Researcher: The surface this nanobody covers on an actinomycete dihydrofolate reductase is formed mainly by short helices and neighbouring loops.

The target sequence is: MKVVAIAAVADNGVIGSGQEMLWHISADFRRFKAVTMGHTLVFGRRTFEQVGKLPGRRHIICTRDPHWSHEGVDVATSLCQAVEMAREAGEEICFVAGGGQIYADAFELCDELDITEVHQSPNGAVRFPAIDPAVWVEVRREPRDGFDFVGYRRRA

The starting binder is: QVQLVESGGGLVQAGGSLRLSCAASGSIRNILIMGWYRQAPGKERELVAAILRLGGSTYYADSVKGRFTISRDNAKNTVYLQMNSLKPEDTAVYYCAALKYYEGDPYWGQGTQVTVSS

In silico complex, binder last:
């Protein structure tokens, strides 16, 4: 099973903001849908409450609240448990889709990164983990107006 | 599963003002952004202004900065575009748009005509 972090990340590392990129968000969301369709999505509870259920994908929601539930999603108490649940179900790909704490918890478990690199530096407190070029090799780049779609693989 | 109903368009003289409204209904909880696009005859649809569902962060096209103001009434699920100091080049069909997280394609209203006479 391949574990993939999928995120939109600004030049200064900020995540979770689309204000400065409103005209580009549809292209990012369209690609997100195409890439993740038929696979598992792992969200933190807070991000899931904003995003909701996405058609055609399995949802595993990370929360420390043992009483939280939602119709049609699986619940894990940690990122590690969420990844194991996907592996035990025989998933080919497990996408880690945020938020910021979920990316931080997952980063060492990821085999690949699927990053939309946004060429802005917005204000924000939530940041994606540093993509160290000693650890991560860029294997794909698709330039667009104001952002790039970029693939990274962990170095052997 | 999202319906957008625009109102407030019409004919106005240059220098005048109009206020557009867009009421959203249906499956609206997961809307990230609402905004206004416009399309003049023979031109492509362009983003005019947008606002996040939460907070109040806004975007304006350079051509409308200082003249247009977008706002949101969350209790009514309604977005407003206050258009001041209107110019003939603002003449277009104005479309309300809503984008849900990760859905790719916006939901569109039917459009409302704004005509600015010189």
């Amino acid at each position: 099973m391949k574990v993939v972090a999928i995120a939109a990340v600004a030049d200064n590392g900020v995540i979770g903001s689309g204000q400065e990129m409103l005209w580009h968000i549809s292209a990012d969301f369209r690609r997100f849908k195409a890439v993740t369709m038929g696979h598992t999505l792992v969200f933190g509870r807070r991000t899931f409450e904003q995003v909701g259920k996405l058609p055609g994908r399995r949802h595993i929601i990370c929360t420390r609240d043992p009483h939280w539930s939602h119709e049609g999603v699986d619940v894990a108490t940690s990122l590690c448990q969420a990844v194991e649940m996907a592996r035990e179900a025989g998933e080919e790909i497990c996408f880690v889709a945020g938020g910021g704490q979920i990316y931080a918890d997952a980063f060492e478990l990821c085999d690949e990164l699927d990053i939309t690199e946004v060429h802005q530096s917005p204000n924000g407190a939530v940041r994606f983990p540093a993509i160290d070029p000693a650890v991560w090799v860029e294997v794909r780049r698709e330039p667009r107006d104001g952002f790039d779609f970029v693939g990274y693989r962990r170095r052997a | 599963q999202v319906q957008l109903v625009e109102s407030g368009g019409g004919l106005v003289q240059a220098g005048g003002s109009l206020r557009l409204s867009c009421a959203a209904s249906g499956s609206i909880r997961n809307i990230l952004i609402m905004g206004w696009y416009r399309q003049a005859p023979g031109k492509e649809r362009e983003l005019v202004a947008a606002i996040l569902r939460l907070g109040g962060s806004t975007y304006y096209a350079d051509s409308v900065k200082g003249r247009f103001t977008i706002s949101r009434d969350n209790a009514k699920n309604t977005v407003y575009l206050q258009m001041n100091s209107l110019k003939p080049e603002d003449t277009a069909v104005y479309y309300c748009a809503a984008l849900k997280y990760y859905e790719g394609d916006p939901y569109w209203g039917q459009g409302t005509q704004v005509t600015v006479s010189s």

Modeller: Numbering runs sequentially along each chain, without an antibody scheme. All structures and binding changes here come from computational prediction, not measurement.

Researcher: Suppose someone swaps in L52E+S57L+Y102I. Binder L52 and S57, in CDR2, have no steady contacts, while Y102 in CDR3 packs against target F29, F32, F43, V51 and L54. Is that an upgrade?

Modeller: No, a large predicted downgrade, with no reliable binding pose. Isoleucine may fill that hydrophobic pocket poorly, though the other substitutions could contribute.

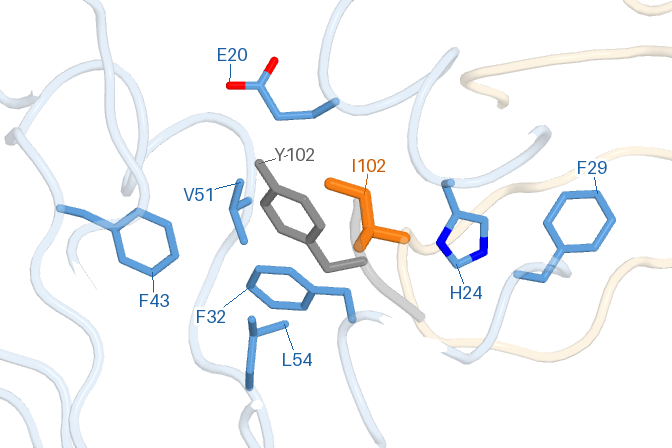
Y102I with target F29, F32, F43, V51 and L54; close-ups show the old side chain gray, the new one orange and target residues blue. Only one of the repeated predictions is pictured each time, with dashes for its possible hydrogen bonds; the discussion ignores those that don't recur across predictions.

Researcher: Would one expect S57G+Y101E+P106A to bind less well than the parent sequence? S57 has no lasting contact; in CDR3, Y101 rests on target Q50 and V51, and P106 grazes target S26.

Modeller: Yes, much weaker binding is expected, and no convincing pose emerges. Trading a ring for a charge beside a valine is a plausible cause, but it isn't isolated.

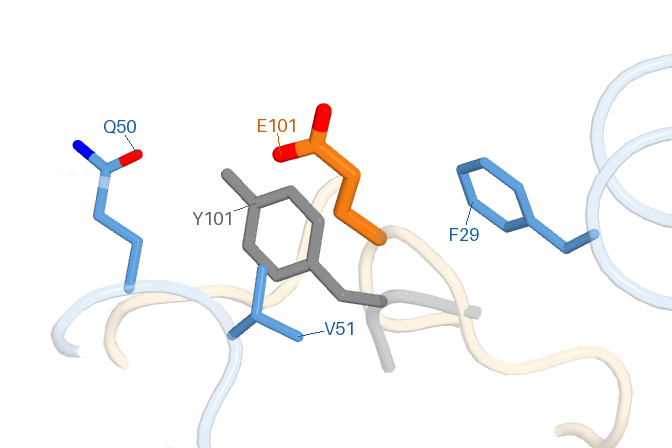
Y101E with target F29, Q50 and V51.

Researcher: True or false: L54S+Y59H+P106I boosts affinity. In CDR2, binder L54 brushes target Q50 and Y59 lies against target W23. P106 grazes target S26.

Modeller: True, predicted affinity goes up, and this becomes the parent sequence. S54 still brushes Q50, H59 moves to target M21, and I106 packs against target L22 and S26. The binder's framework Y37 also gains target W23. Extra hydrophobic packing may help, but the credit can't be divided.

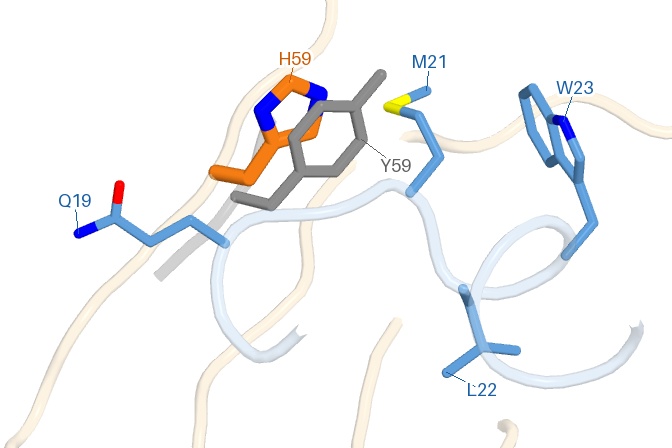
Y59H with target Q19, M21, L22 and W23.

Researcher: Binder L99, in CDR3, sits against target I25, S26 and F29. Where does L99S land relative to the parent sequence?

Modeller: Far below it in the prediction, without a dependable pose. Serine is probably too small and polar to cover that largely greasy helix face.

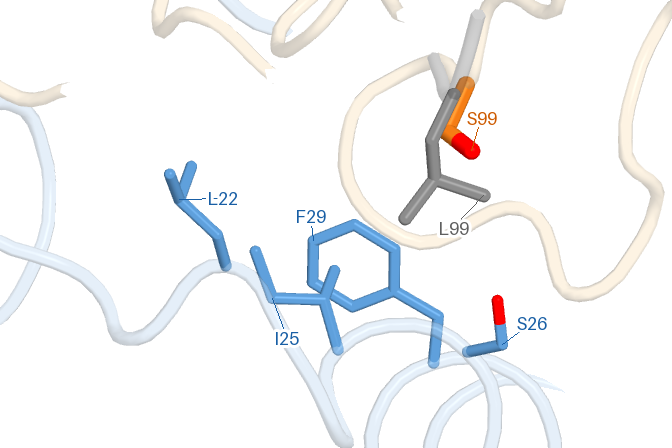
L99S with target L22, I25, S26 and F29.

Researcher: Suppose we take Y102P+D105Y. Y102 occupies the hydrophobic pocket, and D105, also in CDR3, forms a salt bridge with target R30. An upgrade?

Modeller: No, a steep predicted downgrade, with the binder's placement uncertain. The pocket's aromatic ring and the arginine's negative partner both go, and either loss could be responsible.

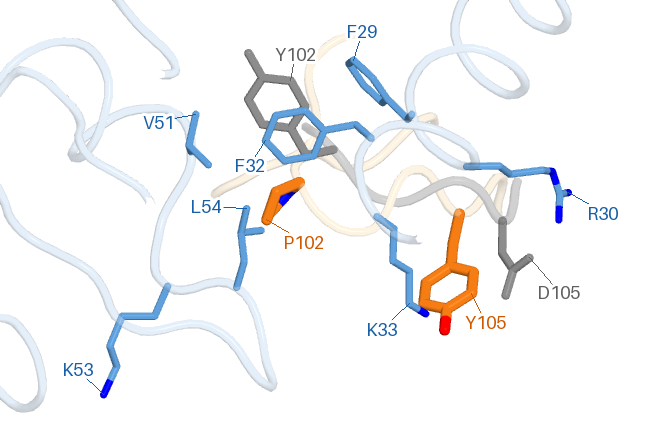
Y102P+D105Y, laid onto the earlier design's pose, with target F29, R30, F32, V51 and L54.

Researcher: Y101 leans on target Q50 and V51. Would one anticipate weaker binding from Y101H alone?

Modeller: Yes, far weaker binding is anticipated. H101 touches the same two residues, so the contacts don't explain it. Perhaps the smaller, more polar ring covers them less well.

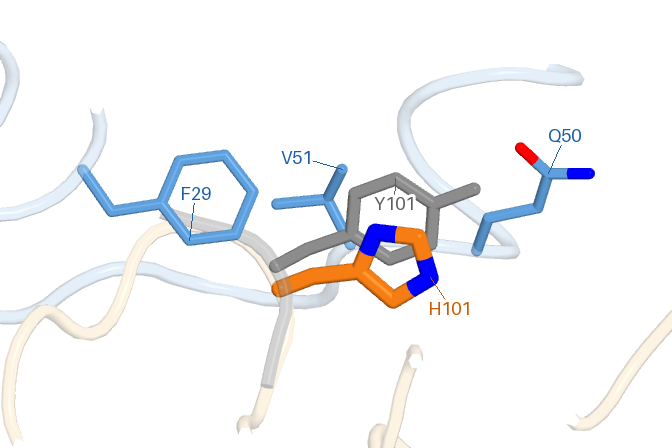
Y101H with target F29, Q50 and V51.

Researcher: True or false: R29K+G55S+H59F raises affinity. Binder R29, in CDR1, skims target E49, Q50 and H70. G55 in CDR2 has no steady partner, and H59 packs against target M21.

Modeller: False; predicted affinity stays about level, so the parent sequence stands. K29 skims only E49, S55 finds no partner, and F59 shifts to target Q19. Binder L99 gains target L22, while binder I33 loses it and binder L47 loses target W23. These changes may roughly cancel.

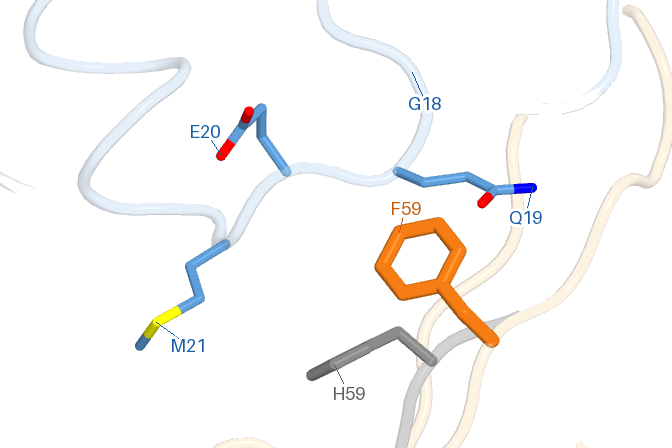
H59F with target G18, Q19, E20 and M21.

Researcher: Where does I33L+Y101H land? Binder I33, in CDR1, contacts target L22, and Y101 contacts target Q50 and V51.

Modeller: Below the parent sequence, as modelled. L33 keeps L22, but H101 holds only V51. Binder N30 loses a hydrogen bond to V51's backbone and Y37 loses target L22 and W23, although binder L52 and H59 pick those two up, respectively. Histidine is the likely liability, given its result alone; why this drop is milder is unclear.

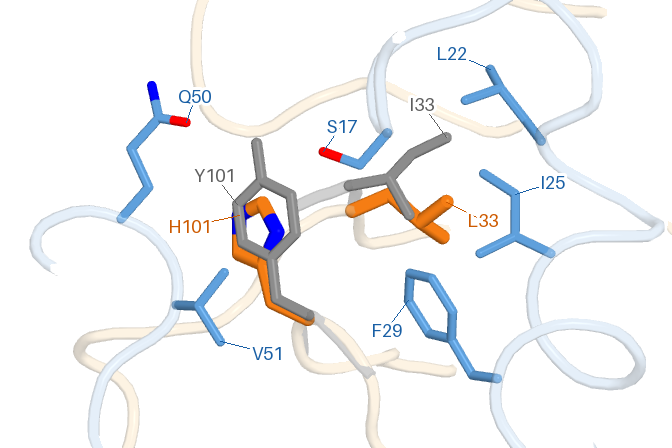
I33L+Y101H with target L22, I25, F29, Q50 and V51.

Researcher: Suppose someone introduces Y102F+G104D. Y102 fills the pocket, and the backbone of CDR3's G104 hydrogen-bonds to target S26 and R30. Would that improve binding?

Modeller: No, the prediction is much worse and gives no trustworthy pose. Phenylalanine removes only a hydroxyl, so I suspect aspartate crowds a close backbone approach, though this pair can't establish that.

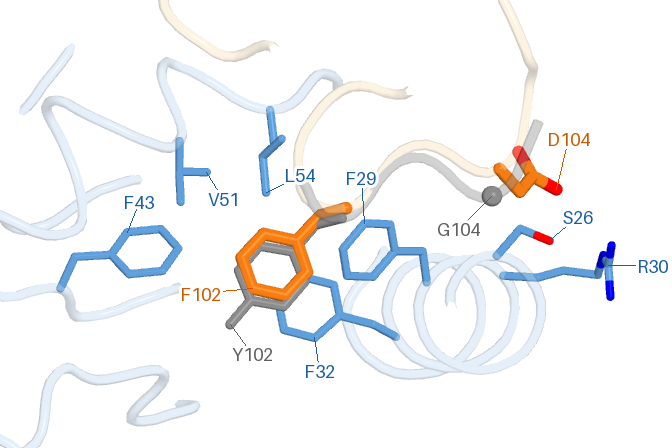
Y102F+G104D with target S26, F29, R30, F32 and V51.

Researcher: Should we expect L52M+G104Y to bind less well? L52 now rests on target G18, and G104 makes those backbone bonds to target S26 and R30.

Modeller: Yes, far poorer binding is expected, with no settled pose. Methionine is a fairly conservative replacement, so bulk at binder position 104 is the likelier problem.

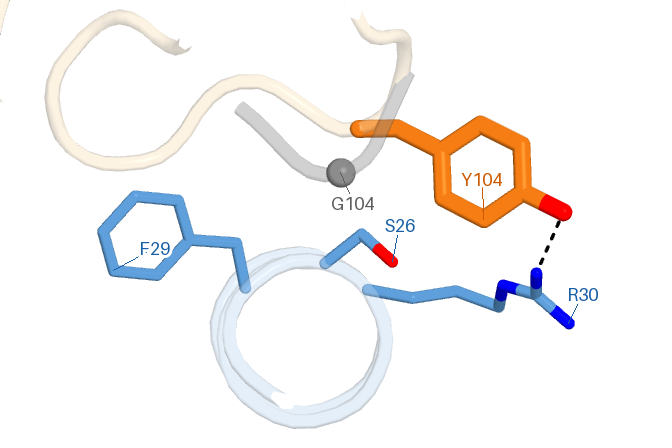
G104Y with target S26, F29 and R30.

Researcher: True or false: E103L boosts affinity. Binder E103, in CDR3, makes only glancing contact with target F29.

Modeller: False; predicted affinity falls sharply, and the pose becomes unreliable. So faint a contact doesn't account for that. Glutamate may support the loop's shape or suit the positive charge of target R30 nearby.

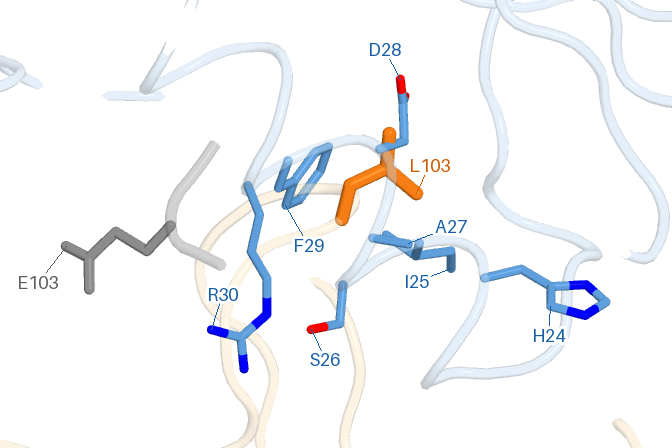
E103L, laid onto the earlier design's pose, with target S26, D28, F29 and R30.

Researcher: Binder L32, in CDR1, packs against target F29. Where does L32Y land?

Modeller: Above the parent sequence in the prediction, and it carries forward. Y32 keeps F29, adds target I25 and hydrogen-bonds to the backbone of target S17 and G18. Tyrosine seems to suit this spot because its ring covers nonpolar side chains while its hydroxyl can reach the loop.

Elsewhere, binder Y37 gains a hydrogen bond to target L22's backbone, S54 gains one to target Q50, and H59 trades target M21 for Q19. Binder N30 loses its bond to target V51, and L47 leaves target W23.

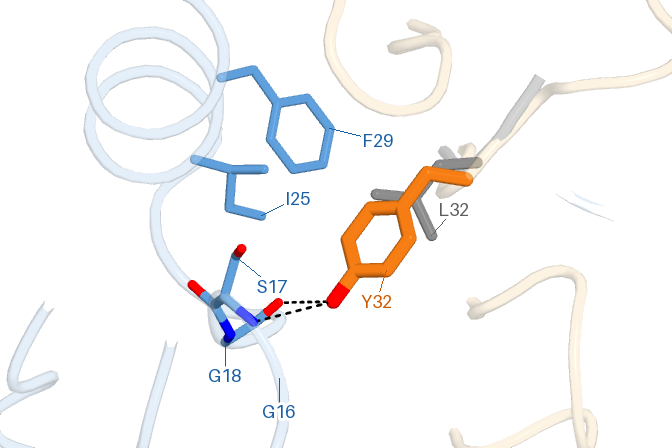
L32Y with target S17, G18, I25 and F29.

Researcher: Suppose we add G55S+Y101W. G55 has no steady contact, while Y101 packs against target Q50 and V51 and now hydrogen-bonds to Q50. Is that an upgrade?

Modeller: Yes, a predicted upgrade, and the new parent sequence. W101 packs against both residues, although the Q50 hydrogen bonds from binder positions 101 and 54 disappear. S55 has no steady partner. A broader ring plausibly helps, consistent with histidine faring badly, but tryptophan's effect isn't isolated.

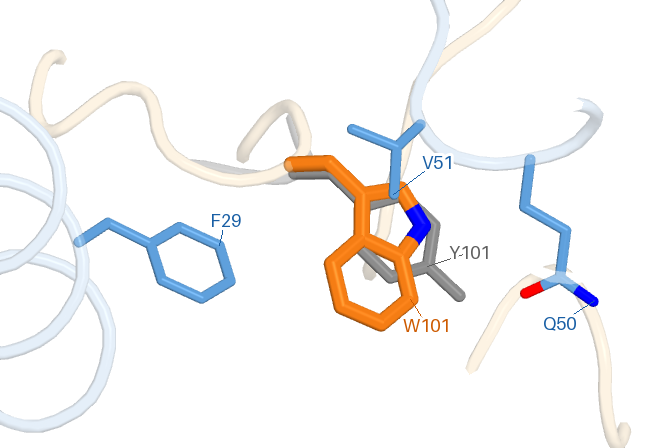
Y101W with target F29, Q50 and V51.

Researcher: Would one anticipate weaker binding from Y102F+G104A+D105S? Y102 sits in the pocket, G104's backbone bonds to target S26 and R30, and D105 pairs with R30.

Modeller: Yes, weaker binding is anticipated. F102 keeps all the pocket contacts. A104 retains the S26 bond but only packs against R30, and S105 loses the salt bridge. Binder I33 gains target I25, while Y32 loses its bond to target G18. The lost polar grip on R30 is a likely cause.

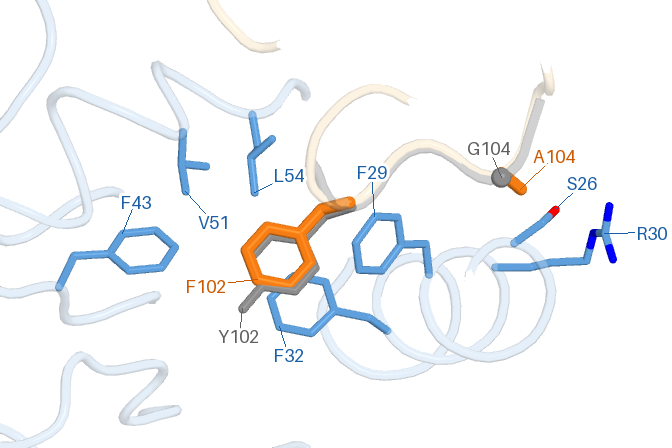
Y102F+G104A with target S26, F29, R30, F32 and V51.

Researcher: True or false: L52F+E103W improves affinity. L52 now only brushes target G18 and Q19, and E103 brushes target F29.

Modeller: False; modelled affinity drops steeply, leaving no credible pose. As with E103L, a hydrophobic residue replaces the glutamate, which may be the trouble, although F52 could also crowd the target's loop.

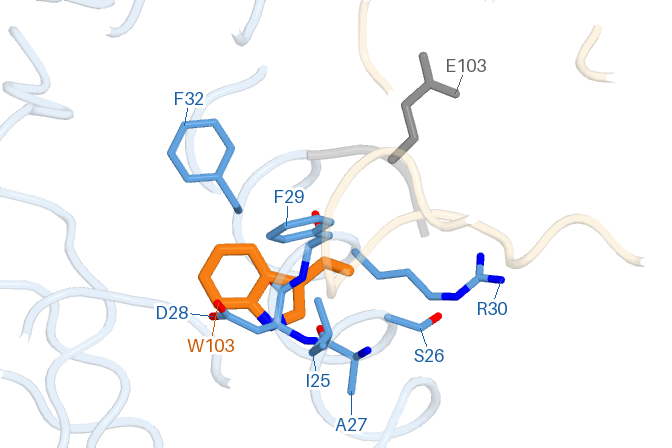
E103W, laid onto the earlier design's pose, with target S26, F29, R30 and F32.

Researcher: Where does Y32L+S54A+H59Y land? Y32 bonds to target G18's backbone and packs against target I25 and F29. S54 grazes target Q50, and H59 lies against target Q19 and E20.

Modeller: Far below the parent sequence, by prediction. L32 retains only F29, and A54 and Y59 have no steady contacts, though binder N30 regains its bond to target V51. Undoing the favorable L32Y probably accounts for part of the loss.

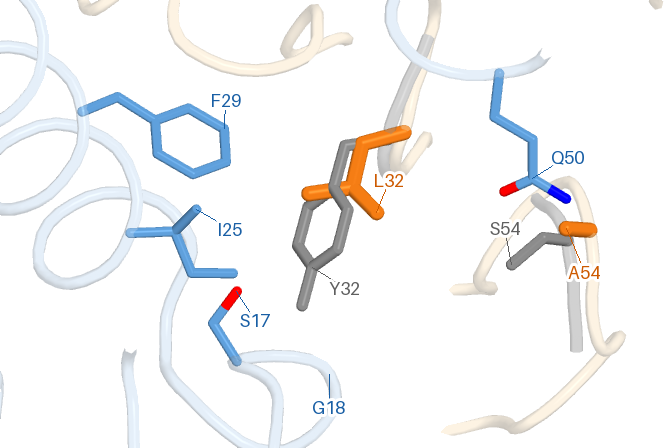
Y32L+S54A with target S17, G18, I25, F29 and Q50.

Researcher: Suppose someone swaps in H59Y+W101Y+Y102P. H59 contacts target Q19 and E20, W101 covers target Q50 and V51, and Y102 fills the pocket. An upgrade?

Modeller: No, a large predicted downgrade with no well-defined pose. Both new tyrosines occur in designs that do dock, so proline is the main suspect: it removes the pocket's ring and constrains the backbone.

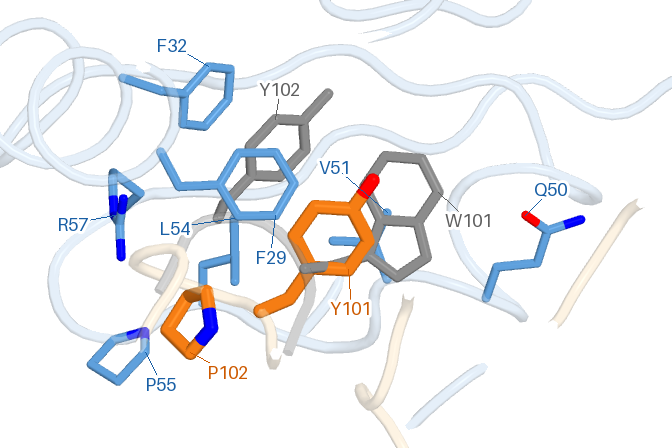
W101Y+Y102P, laid onto the earlier design's pose, with target F29, F32, Q50, V51 and L54.

Researcher: Which design comes out best overall?

Modeller: The one carrying L32Y+L54S+G55S+Y59H+Y101W+P106I. It is predicted to bind far better than the start, with a confidently modelled interface.

Its sequence is: QVQLVESGGGLVQAGGSLRLSCAASGSIRNIYIMGWYRQAPGKERELVAAILRSSGSTHYADSVKGRFTISRDNAKNTVYLQMNSLKPEDTAVYYCAALKWYEGDIYWGQGTQVTVSS

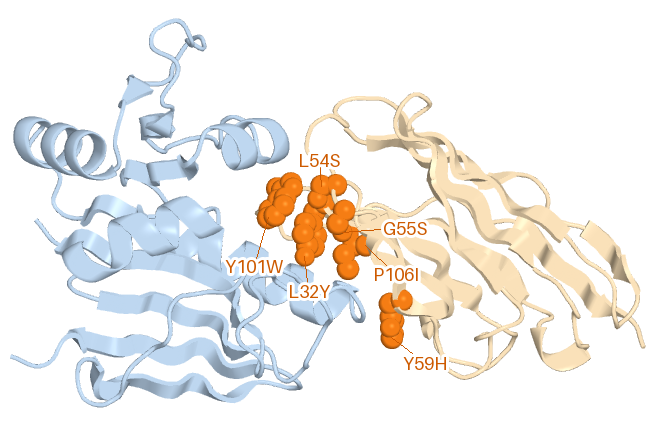
The whole final complex, with the target pale blue, the binder pale orange and side chains that differ from the start as orange spheres.

Researcher: What does this target want from a binder?

Modeller: The predictions favor a CDR3 that covers its hydrophobic surface: an aromatic ring at 102 among target F29, F32, F43, V51 and L54, a large ring at 101 over target Q50 and V51, and leucine at 99 against target I25 and S26. Binder I106 adds packing on target L22 and S26.

They also favor polar anchors around that core. Binder G104 and D105 hold target R30, Y32 reaches target G18's backbone, and Y37 reaches target L22's. Binder I33, L47, S57 and H59 line the target's Q19 and E20 loop.

They argue against serine at binder position 99, histidine at 101 and hydrophobic replacements for E103, despite its scant contact. Less certainly, since these come only in combinations, they discourage removing the ring at 102, enlarging G104 or giving up D105's charge.